# Substitutions in an antibody Fv against the HPt domain of multistep phosphorelay regulator 1

An arginine on a loop of the target sits where the antibody's heavy chain (HC) and light chain (LC) meet, within reach of both. The target is the HPt domain of multistep phosphorelay regulator 1 from *Schizosaccharomyces pombe*. All structures and binding effects here are inferred by computation, not observed.

Target sequence: EHEFSKSIVWNYFEQAETTIADLQKALEAKDLKKLSSLGHFLKGSSAVLGLTKMRKVCERIQNYGSLRSRDGVMKLPSEEIALDLISKSLSVVNDFYKDARAY

Starting design: VH: QVQLVQSGAEVKKPGASVKVSCKASGYTFNVYTINWVRQAPGQGLEWMGWIYFYDGDTDYAQKVQGRVTMTADTSTSTAYMDLRSLRSDDTAVYYCARVDIGNIYYKLNVWGQGTTVTVSS VL: DIVMTQTPLSLSVTPGQPASISCKSSQSSDDGDGSIDHYWYLQKPGQPPQLLIYEDSFRFSGVPDRFSGSGSGTDFTLKISRVEAEDVGIYYCMQDVGSRYTFGQGTKVEIK

Here is the predicted structure of the unmutated complex.
């Protein structure tokens, strides 16, 4: 899709793999602030490489971690709901990462 | 299984108001919006706005801003759409449709059966 | 502000033949940091609309695989690989921008 050097692409996958592992740890710790920050980071690096599906789901994690709905418009009523949404979204992140890596 | 059941058909004169209800049944909780979408005879779908059951927040389409009020009764899981100062071009089938905030993908996947509102002089 | 334009507005299809419906948005979903998603709905005669395609290309539960969605930016397409009698109805594209929903004007699909 976008032409990038091999080093930029390798740096992305290395950082993404680490960030996904950190997301899983933050989810287990129920750390919404950390989850939002990590989602924001992975969203940004995915946007640089034009990985639109990954960028969108990471934005959702960022918003959920801030107790907001997936597009940020509505307030979530509890941390339990936010954590559940992030858990489901992280499963999608893993699927998109696997697909992007295999390409 | 979530179902949305709407109130019955209404016949109104220009200048009157109409209030349509939309009751959620089955497995429901307050983390959702009820959206109102209308369809004039032979015409397409027109989004009118939503109400968020959790906090009562609303957002209205510009075309109906100032004439519509959307409310919710969480104790009965019922949403209401009140449209005032009716005109003949408000004649339509009015649908309610749910957006579950707990769903990471779907929007407007559960719809009520529709309520026909006829405005005639 | 947003206008969703569908083409064609009416489509008459021999059973078993393909159909294609285009939808063009006046607002690009890829203009930088967009969180804009596109959906397709079918309204069968006498029924409320039902979801077919969510988030540009994913089929909703129970939707046959003869339905596929694609597109990017302002241009989106719904394809039906083999039209069947049960596919008759009016098809709508929808764009979600900030939880505000804009529908296209609809495409009526008929057999014959």
């Amino acid at each position: 899709e976008h032409e990038f050097s091999k080093s930029i692409v390798w740096n992305y996958f290395e950082q993404a793999e680490t960030t996904i592992a950190d997301l899983q740890k933050a989810l287990e710790a129920k750390d919404l602030k950390k989850l939002s920050s990590l989602g924001h980071f992975l969203k940004g690096s995915s946007a640089v490489l034009g990985l639109t599906k990954m960028r969108k789901v990471c934005e959702r994690i960022q918003n959920y971690g801030s107790l907001r709905s997936r597009d940020g418009v509505m307030k979530l009523p509890s941390e339990e709901i936010a954590l559940d949404l992030i858990s489901k979204s992280l499963s999608v992140v893993n699927d998109f990462y696997k697909d992007a890596r295999a390409y | 299984q979530v179902q949305l059941v709407q109130s019955g058909a209404e016949v109104k004169k220009p200048g009157a108001s109409v209030k349509v209800s939309c009751k959620a049944s089955g497995y429901t909780f307050n983390v959702y919006t009820i959206n109102w979408v209308r369809q004039a005879p032979g015409q397409g779908l027109e989004w009118m706005g939503w109400i968020y059951f959790y906090d009562g927040d609303t957002d209205y389409a510009q075309k109906v801003q100032g004439r519509v009020t959307m409310t919710a009764d969480t104790s009965t899981s019922t949403a209401y759409m009140d449209l005032r100062s009716l005109r003949s071009d408000d004649t339509a089938v009015y649908y309610c449709a749910r957006v579950d905030i707990g769903n990471i993908y779907y929007k407007l996947n559960v719809w009520g059966q529709g309520t026909t509102v006829t405005v005639s002089s | 502000d947003i206008v969703m334009t569908q083409t064609p507005l009416s489509l008459s299809v021999t059973p078993g033949q393909p159909a294609s419906i285009s939808c063009k948005s006046s607002q690009s979903s890829d203009d930088g940091d967009g969180s804009i998603d596109h959906y397709w709905y079918l309204q069968k005669p006498g029924q409320p609309p039902q979801l077919l395609i969510y988030e540009d290309s994913f089929r909703f539960s129970g939707v046959p695989d003869r339905f596929s969605g694609s597109g990017s930016g302002t241009d989106f397409t719904l394809k039906i690989s083999r039209v069947e009698a049960e596919d008759v109805g009016i098809y709508y594209c929808m764009q979600d921008v900030g939880s505000r929903y804009t529908f296209g004007q609809g495409t009526k699909v008929e057999i014959k």

Numbering runs sequentially along each chain shown, not by an antibody scheme. Binder residues carry HC or LC, and unprefixed residues belong to the target.

The arginine is Arg70. With Lys56 and Arg60 it forms a basic patch, met by LC Asp37, LC Glu55 and LC Asp56. Further along its loop, Val73, Met74 and Pro77 lie against mostly aromatic and aliphatic HC side chains. The starting design serves as the first working design, and each mutant is compared with the working design it comes from.

## LC Asp30 to Pro and LC Asp37 to Tyr

The mutant with LC Asp30 to Pro and LC Asp37 to Tyr is predicted to bind less avidly than the working design. LC position 30 makes no lasting contact in either form. LC Asp37 forms salt bridges with Lys56 and Arg70, whereas the tyrosine hydrogen-bonds to Arg60 and rests against Arg70. Losing negative charge near the basic patch may be the cost, despite new salt bridges from LC Asp31 to Arg55 and LC Asp96 to Arg70. The proline could also contribute.

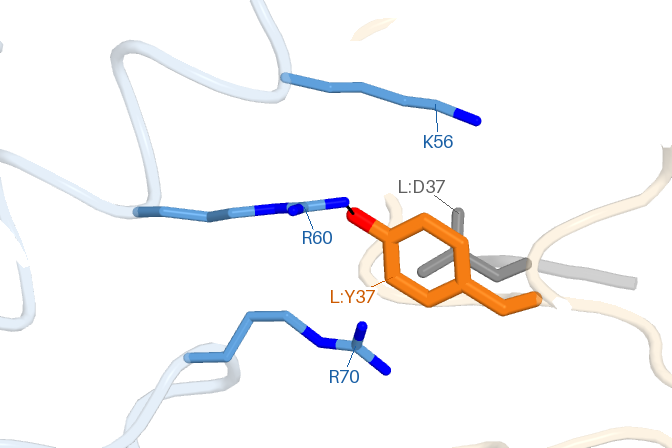
LC Asp37 to Tyr, with the old side chain in gray, the new one in orange, and target Lys56, Arg60 and Arg70 in blue. Each close-up shows one of several predicted models, with close polar atoms joined by dashes; the discussion ignores those that don't recur across predictions.

## HC Tyr52 to Asp, HC Ile104 to Ser and LC Asp33 to Trp

The variant combining HC Tyr52 to Asp, HC Ile104 to Ser and LC Asp33 to Trp is modelled as a severely compromised binder. In the working design, HC Tyr52 lies against Met74 and hydrogen-bonds to the Lys75 backbone. HC Ile104 contacts Tyr64 and Lys88 while its backbone bonds to Arg60 and Arg70, and LC Asp33 sits near the like-charged Glu59. The mutant cannot be placed reliably on the target. Lost nonpolar packing is a plausible cause, but no substitution is isolated.

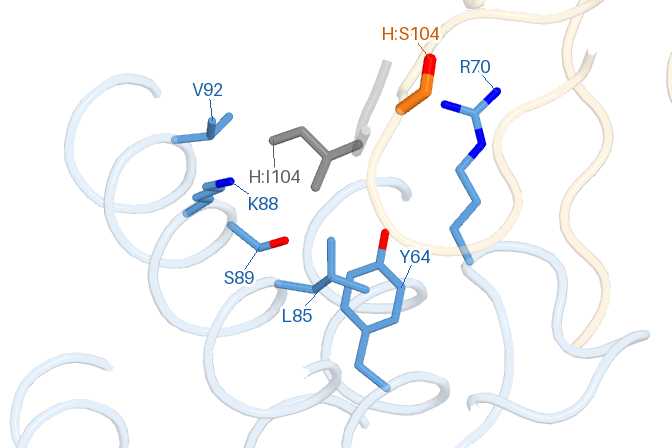
HC Ile104 to Ser, with target Tyr64, Arg70, Leu85, Lys88, Ser89 and Val92.

## HC Trp50 to Leu and HC Tyr54 to Ala

Carrying HC Trp50 to Leu and HC Tyr54 to Ala, the binder is expected to attach far less firmly. The tryptophan covers Val73 and Met74, and the tyrosine rests on Pro77. No dependable bound structure emerges for the mutant. Shrinking both side chains this much may leave too little surface against the target loop.

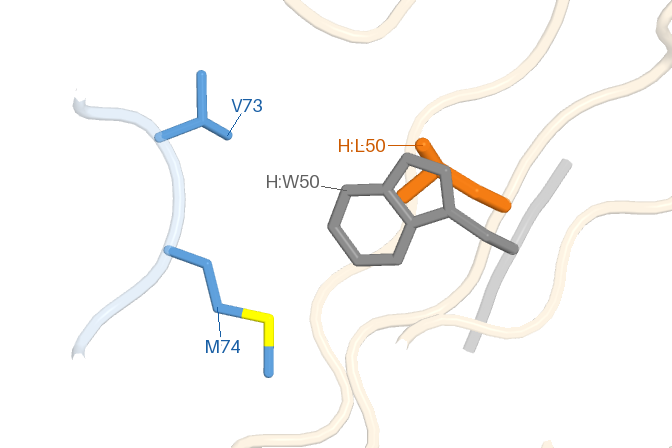
HC Trp50 to Leu, with target Val73 and Met74.

## LC Ser35 to Thr

Introduced into this binder, LC Ser35 to Thr is computed to be neutral for binding. Serine only grazes Glu59, while threonine, larger by a methyl group, packs against it. HC Ile101 also picks up Ser69. These small additions bring no clear benefit, so the working design keeps its serine.

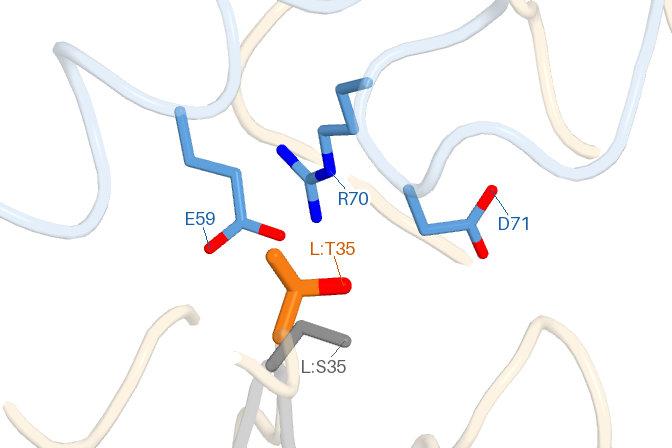
LC Ser35 to Thr, with target Glu59, Arg70 and Asp71.

## HC Trp50 to Ile and HC Lys107 to Asp

Adding HC Trp50 to Ile and HC Lys107 to Asp is predicted to make binding much weaker. HC Lys107 lies against Arg70, positive beside positive, so an aspartate looks complementary, yet no credible complex results. Isoleucine may cover Val73 and Met74 less well than tryptophan, or the new acid may sit poorly near Asp71 and the LC carboxylates. The pair cannot separate these explanations.

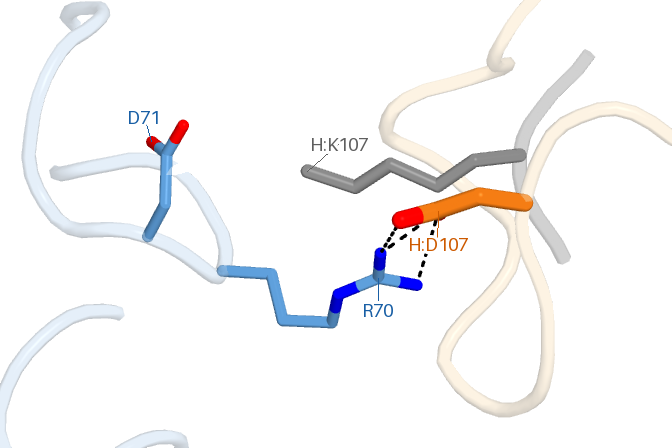
HC Lys107 to Asp, with target Arg70 and Asp71.

## HC Ile101 to Tyr and HC Asn103 to Arg

Consider HC Ile101 to Tyr with HC Asn103 to Arg, a pair that worsens predicted binding. The tyrosine keeps the Met74 contact and adds Ser69. The asparagine just brushes Leu85, and the arginine finds no regular partner. Next door, HC Ile104 loses its backbone bond to Arg60 and its packing with Tyr64, which suggests that the bulkier residues disturb the seating of CDR-H3, the third HC binding loop.

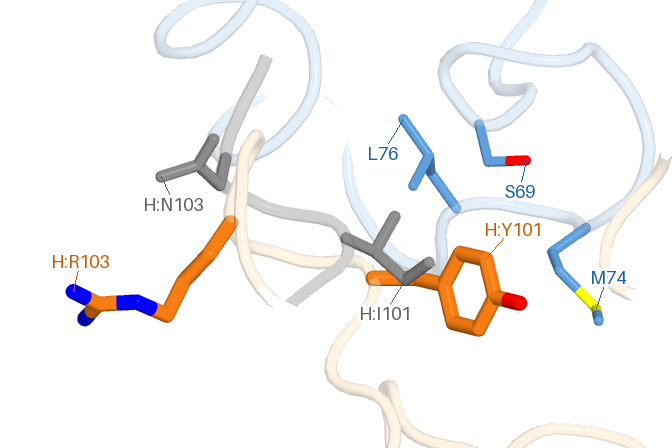
HC Ile101 to Tyr and HC Asn103 to Arg, with target Ser69, Met74 and Leu76.

## HC Gly102 to Glu

The HC Gly102 to Glu mutant is expected to bind far less avidly than the working design. Glycine makes only glancing contact with Leu85, and with glutamate the binding arrangement becomes uncertain. This substitution alone accounts for the loss. Repulsion from nearby Asp84 is one possible reason, though there are no mutant contacts to confirm it.

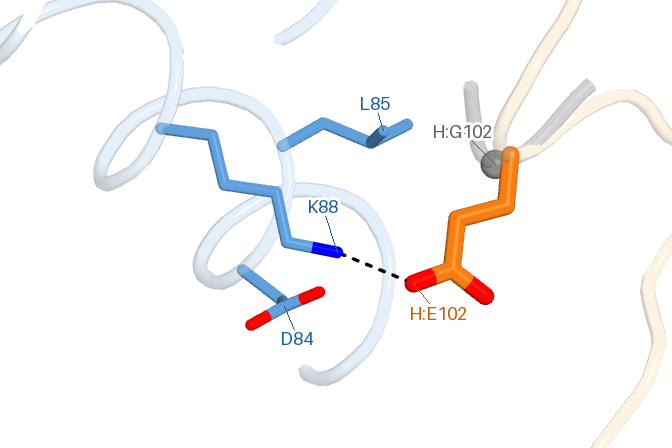
HC Gly102 to Glu, with target Asp84, Leu85 and Lys88.

## HC Asn30 to Asp, HC Phe53 to Pro and LC Gly98 to Lys

The variant with HC Asn30 to Asp, HC Phe53 to Pro and LC Gly98 to Lys behaves in the model as a much poorer binder. Neither HC position holds the target before or after, and LC position 98 stays at the fringe of Asp71 and Val73. The binder shifts, however. Despite new contacts elsewhere, HC Ile104 loses Tyr64 and its backbone bonds to Arg60 and Arg70. Proline may reshape CDR-H2 and cause the movement, but it is not tested alone.

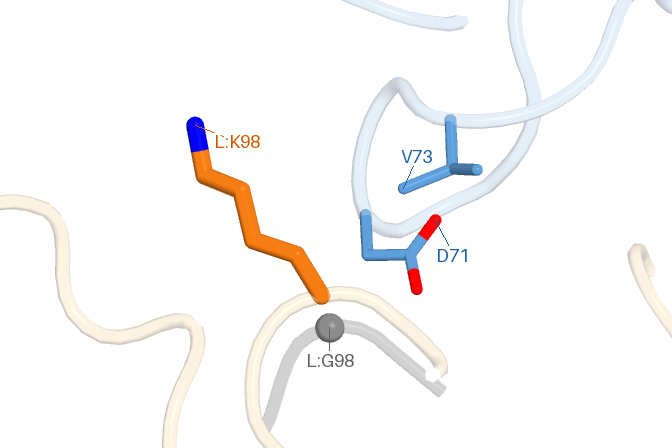
LC Gly98 to Lys, with target Asp71 and Val73.

## LC Phe58 to Tyr

Carrying LC Phe58 to Tyr, the binder is predicted to attach about as firmly as before. Phenylalanine scarcely reaches Lys53, whereas tyrosine hydrogen-bonds to it and packs against both Lys53 and Phe96. Meanwhile HC Trp50 loses Val73. A hydrogen bond at the rim may do little more than replace one to water. The substitution is not kept.

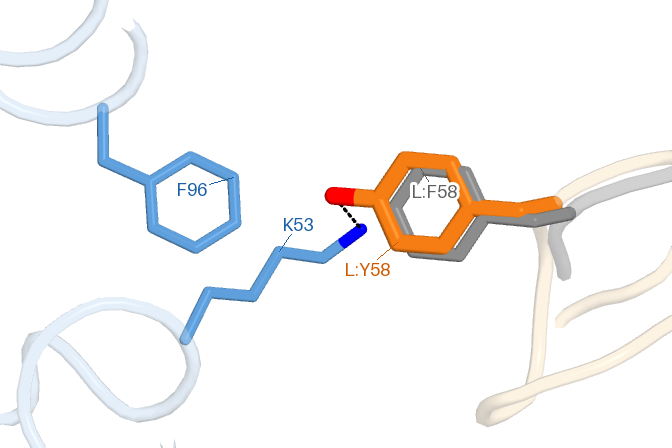
LC Phe58 to Tyr, with target Lys53 and Phe96.

## HC Gly102 to Arg

Introduced into this binder, HC Gly102 to Arg is a predicted improvement for binding. Arginine keeps the light touch on Leu85 and extends it to Ile81, while HC Ile101 gains Ser69. These modest contacts hardly explain the gain. The contrast with glutamate suggests that charge matters more than size here, perhaps because of Asp84. This mutant becomes the working design.

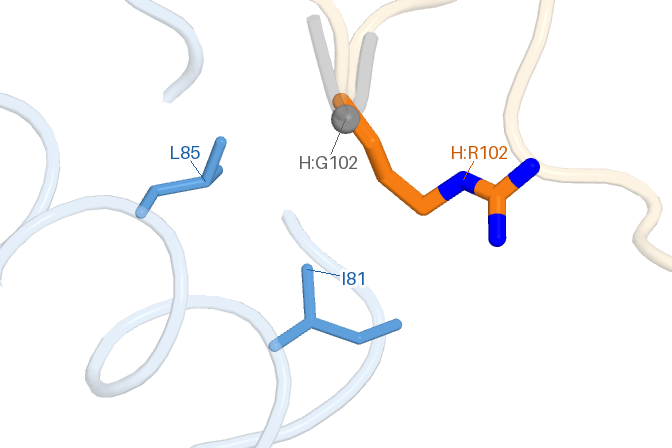
HC Gly102 to Arg, with target Ile81 and Leu85.

## HC Tyr54 to Asp and HC Tyr105 to Val

Adding HC Tyr54 to Asp and HC Tyr105 to Val is expected to make binding far weaker. In the working design, HC Tyr54 rests on Pro77 and the backbone of HC Tyr105 hydrogen-bonds to Arg70. The mutant yields no trustworthy placement. Valine could in principle make the same bond, but its branching near the backbone may alter the shape of CDR-H3.

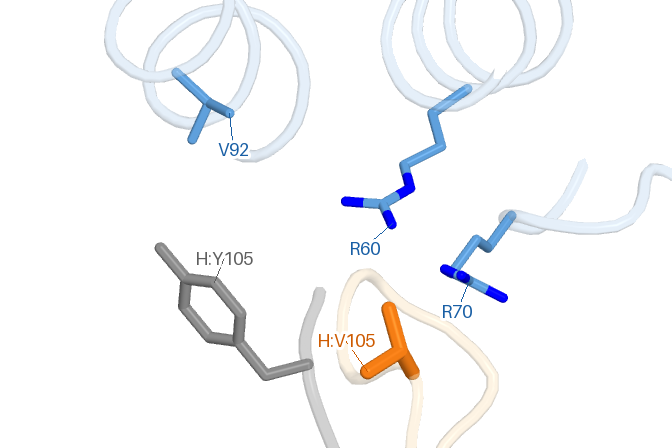
HC Tyr105 to Val, with target Arg60, Arg70 and Val92.

## LC Ser57 to Thr and LC Gly98 to Lys

Consider LC Ser57 to Thr with LC Gly98 to Lys, which together tend to improve modelled binding slightly. The threonine just reaches Lys53, where serine has no stable contact. The lysine turns glycine's marginal contacts into a hydrogen bond with the Asp71 backbone and packing against Val73. Credit cannot be divided, but the lysine is evidently tolerated here, so its earlier HC companions more likely explain that mutant's loss. Both substitutions enter the working design.

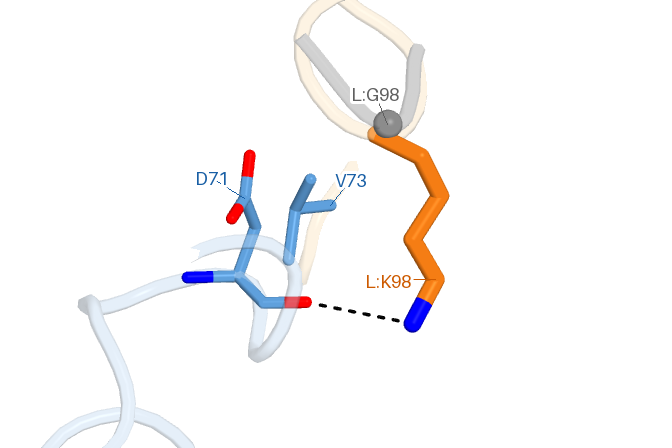
LC Gly98 to Lys, with target Asp71 and Val73.

## LC Ser29 to Asp, LC Asp37 to Tyr and LC His38 to Val

The mutant with LC Ser29 to Asp, LC Asp37 to Tyr and LC His38 to Val is predicted to bind much as the working design does. LC Asp37 now bridges Lys56, Arg60 and Arg70, and tyrosine trades this for packing against Lys56 and Arg70. LC position 29 goes from skimming Arg55 to forming salt bridges with Arg55 and Lys56, while LC position 38 stays out of steady contact. The new acid may offset the lost one, unlike in the first mutant, which only removes acids. None of these is carried forward.

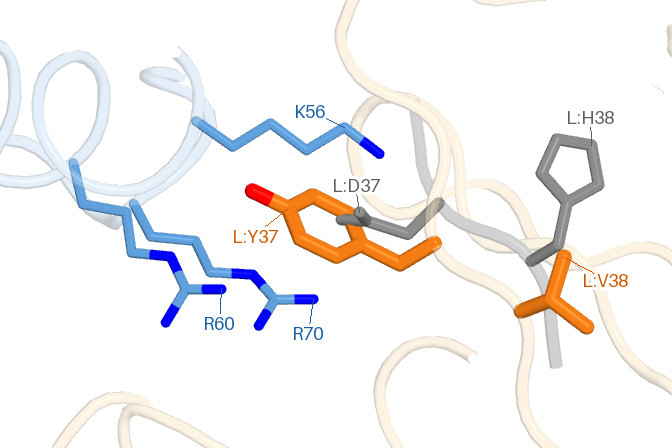
LC Asp37 to Tyr and LC His38 to Val, with target Lys56, Arg60 and Arg70.

## HC Phe29 to Ser, HC Lys107 to Leu and LC Asp56 to Glu

The variant with HC Phe29 to Ser, HC Lys107 to Leu and LC Asp56 to Glu is modelled as an improved binder. HC position 29 has no persistent contact either way, and LC Glu56 preserves the salt bridge to Lys56. Leucine gives up the lysine's contacts, including a salt bridge to Asp71, but removes a positive charge beside Arg70. That arginine now packs against HC Tyr106 and pairs with LC Asp96. Relief of repulsion is a reasonable inference, although the leucine is not isolated. All three join the working design.

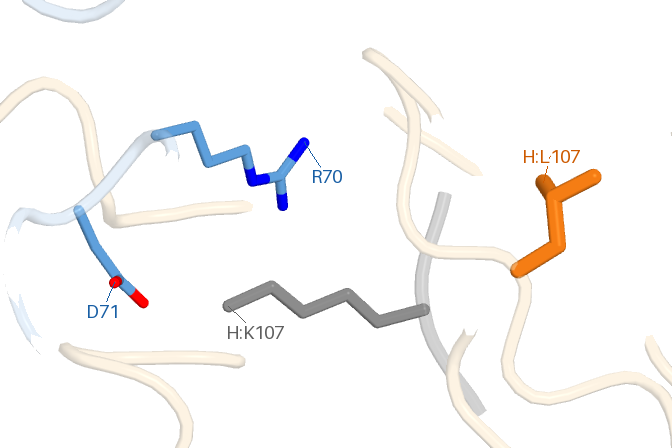
HC Lys107 to Leu, with target Arg70 and Asp71.

## HC Trp50 to Leu, HC Tyr54 to Leu and LC Gly32 to Gln

Carrying HC Trp50 to Leu, HC Tyr54 to Leu and LC Gly32 to Gln, the binder is expected to attach with about equal firmness. HC Leu50 keeps Met74 but loses Val73, and HC Leu54 still covers Pro77. LC Gln32 turns a faint contact with Arg55 into a backbone hydrogen bond, and HC Asp55 gains a salt bridge to Lys75. Retained packing, new polar contacts or the changed background could explain the contrast with the earlier leucine and alanine pair. The working design is unchanged.

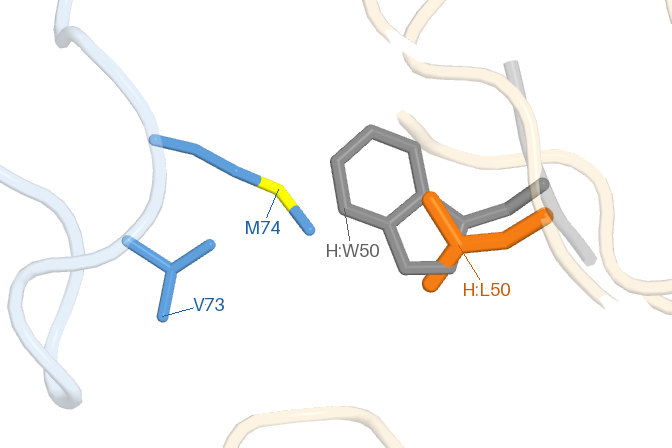
HC Trp50 to Leu, with target Val73 and Met74.

## HC Tyr54 to Asp

Introduced alone, HC Tyr54 to Asp is computed to be neutral for binding. Aspartate still lies against Pro77, so the ring appears dispensable here. This points toward HC Tyr105 to Val as the damaging member of the earlier pair, although the backgrounds differ. The working design keeps its tyrosine.

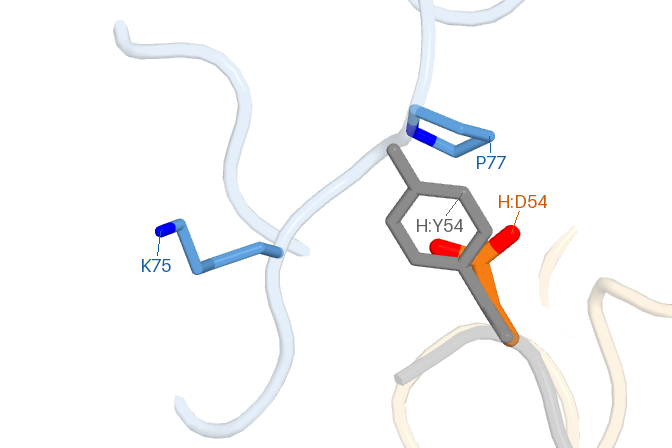
HC Tyr54 to Asp, with target Lys75 and Pro77.

## The final design and what the target wants

The best design carries HC Phe29 to Ser, HC Gly102 to Arg, HC Lys107 to Leu, LC Asp56 to Glu, LC Ser57 to Thr and LC Gly98 to Lys. It is predicted to bind far better than the starting design, and its interface is modelled with confidence.

Final design: VH: QVQLVQSGAEVKKPGASVKVSCKASGYTSNVYTINWVRQAPGQGLEWMGWIYFYDGDTDYAQKVQGRVTMTADTSTSTAYMDLRSLRSDDTAVYYCARVDIRNIYYLLNVWGQGTTVTVSS VL: DIVMTQTPLSLSVTPGQPASISCKSSQSSDDGDGSIDHYWYLQKPGQPPQLLIYEETFRFSGVPDRFSGSGSGTDFTLKISRVEAEDVGIYYCMQDVKSRYTFGQGTKVEIK

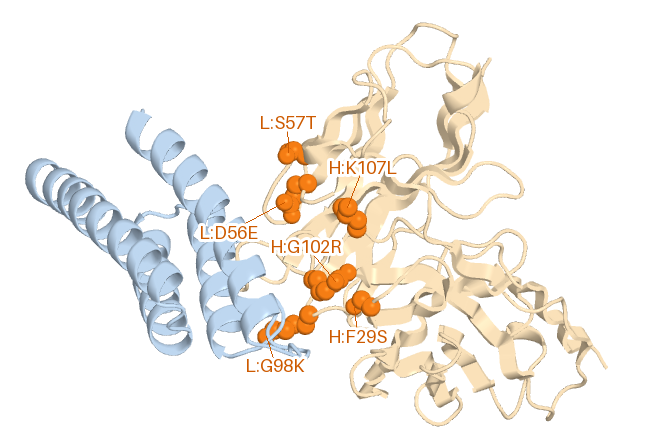
The whole final complex, with the target in pale blue, the binder in pale orange, and side chains that differ from the start as orange spheres.

The predictions favor an acidic LC surface against Lys56, Arg60 and Arg70, supplied by LC positions 37, 55, 56 and 96. In CDR-H3 they favor arginine at HC position 102, near Ile81, and a preserved stretch from HC Ile104 to HC Tyr106, which holds Arg70 and packs against Leu85 and Lys88. Uncharged leucine at HC position 107 and lysine at LC position 98 belong to favored combinations. Along Val73, Met74 and Pro77, the favored designs keep nonpolar cover from HC positions 50, 52 and 101, while HC position 54 accepts tyrosine, leucine or aspartate in the final background.

The predictions disfavor glutamate at HC position 102, removing LC acids without replacement, and combinations that strip several packing side chains or unseat HC Ile104. Extra contacts at the rim do not by themselves improve predicted binding.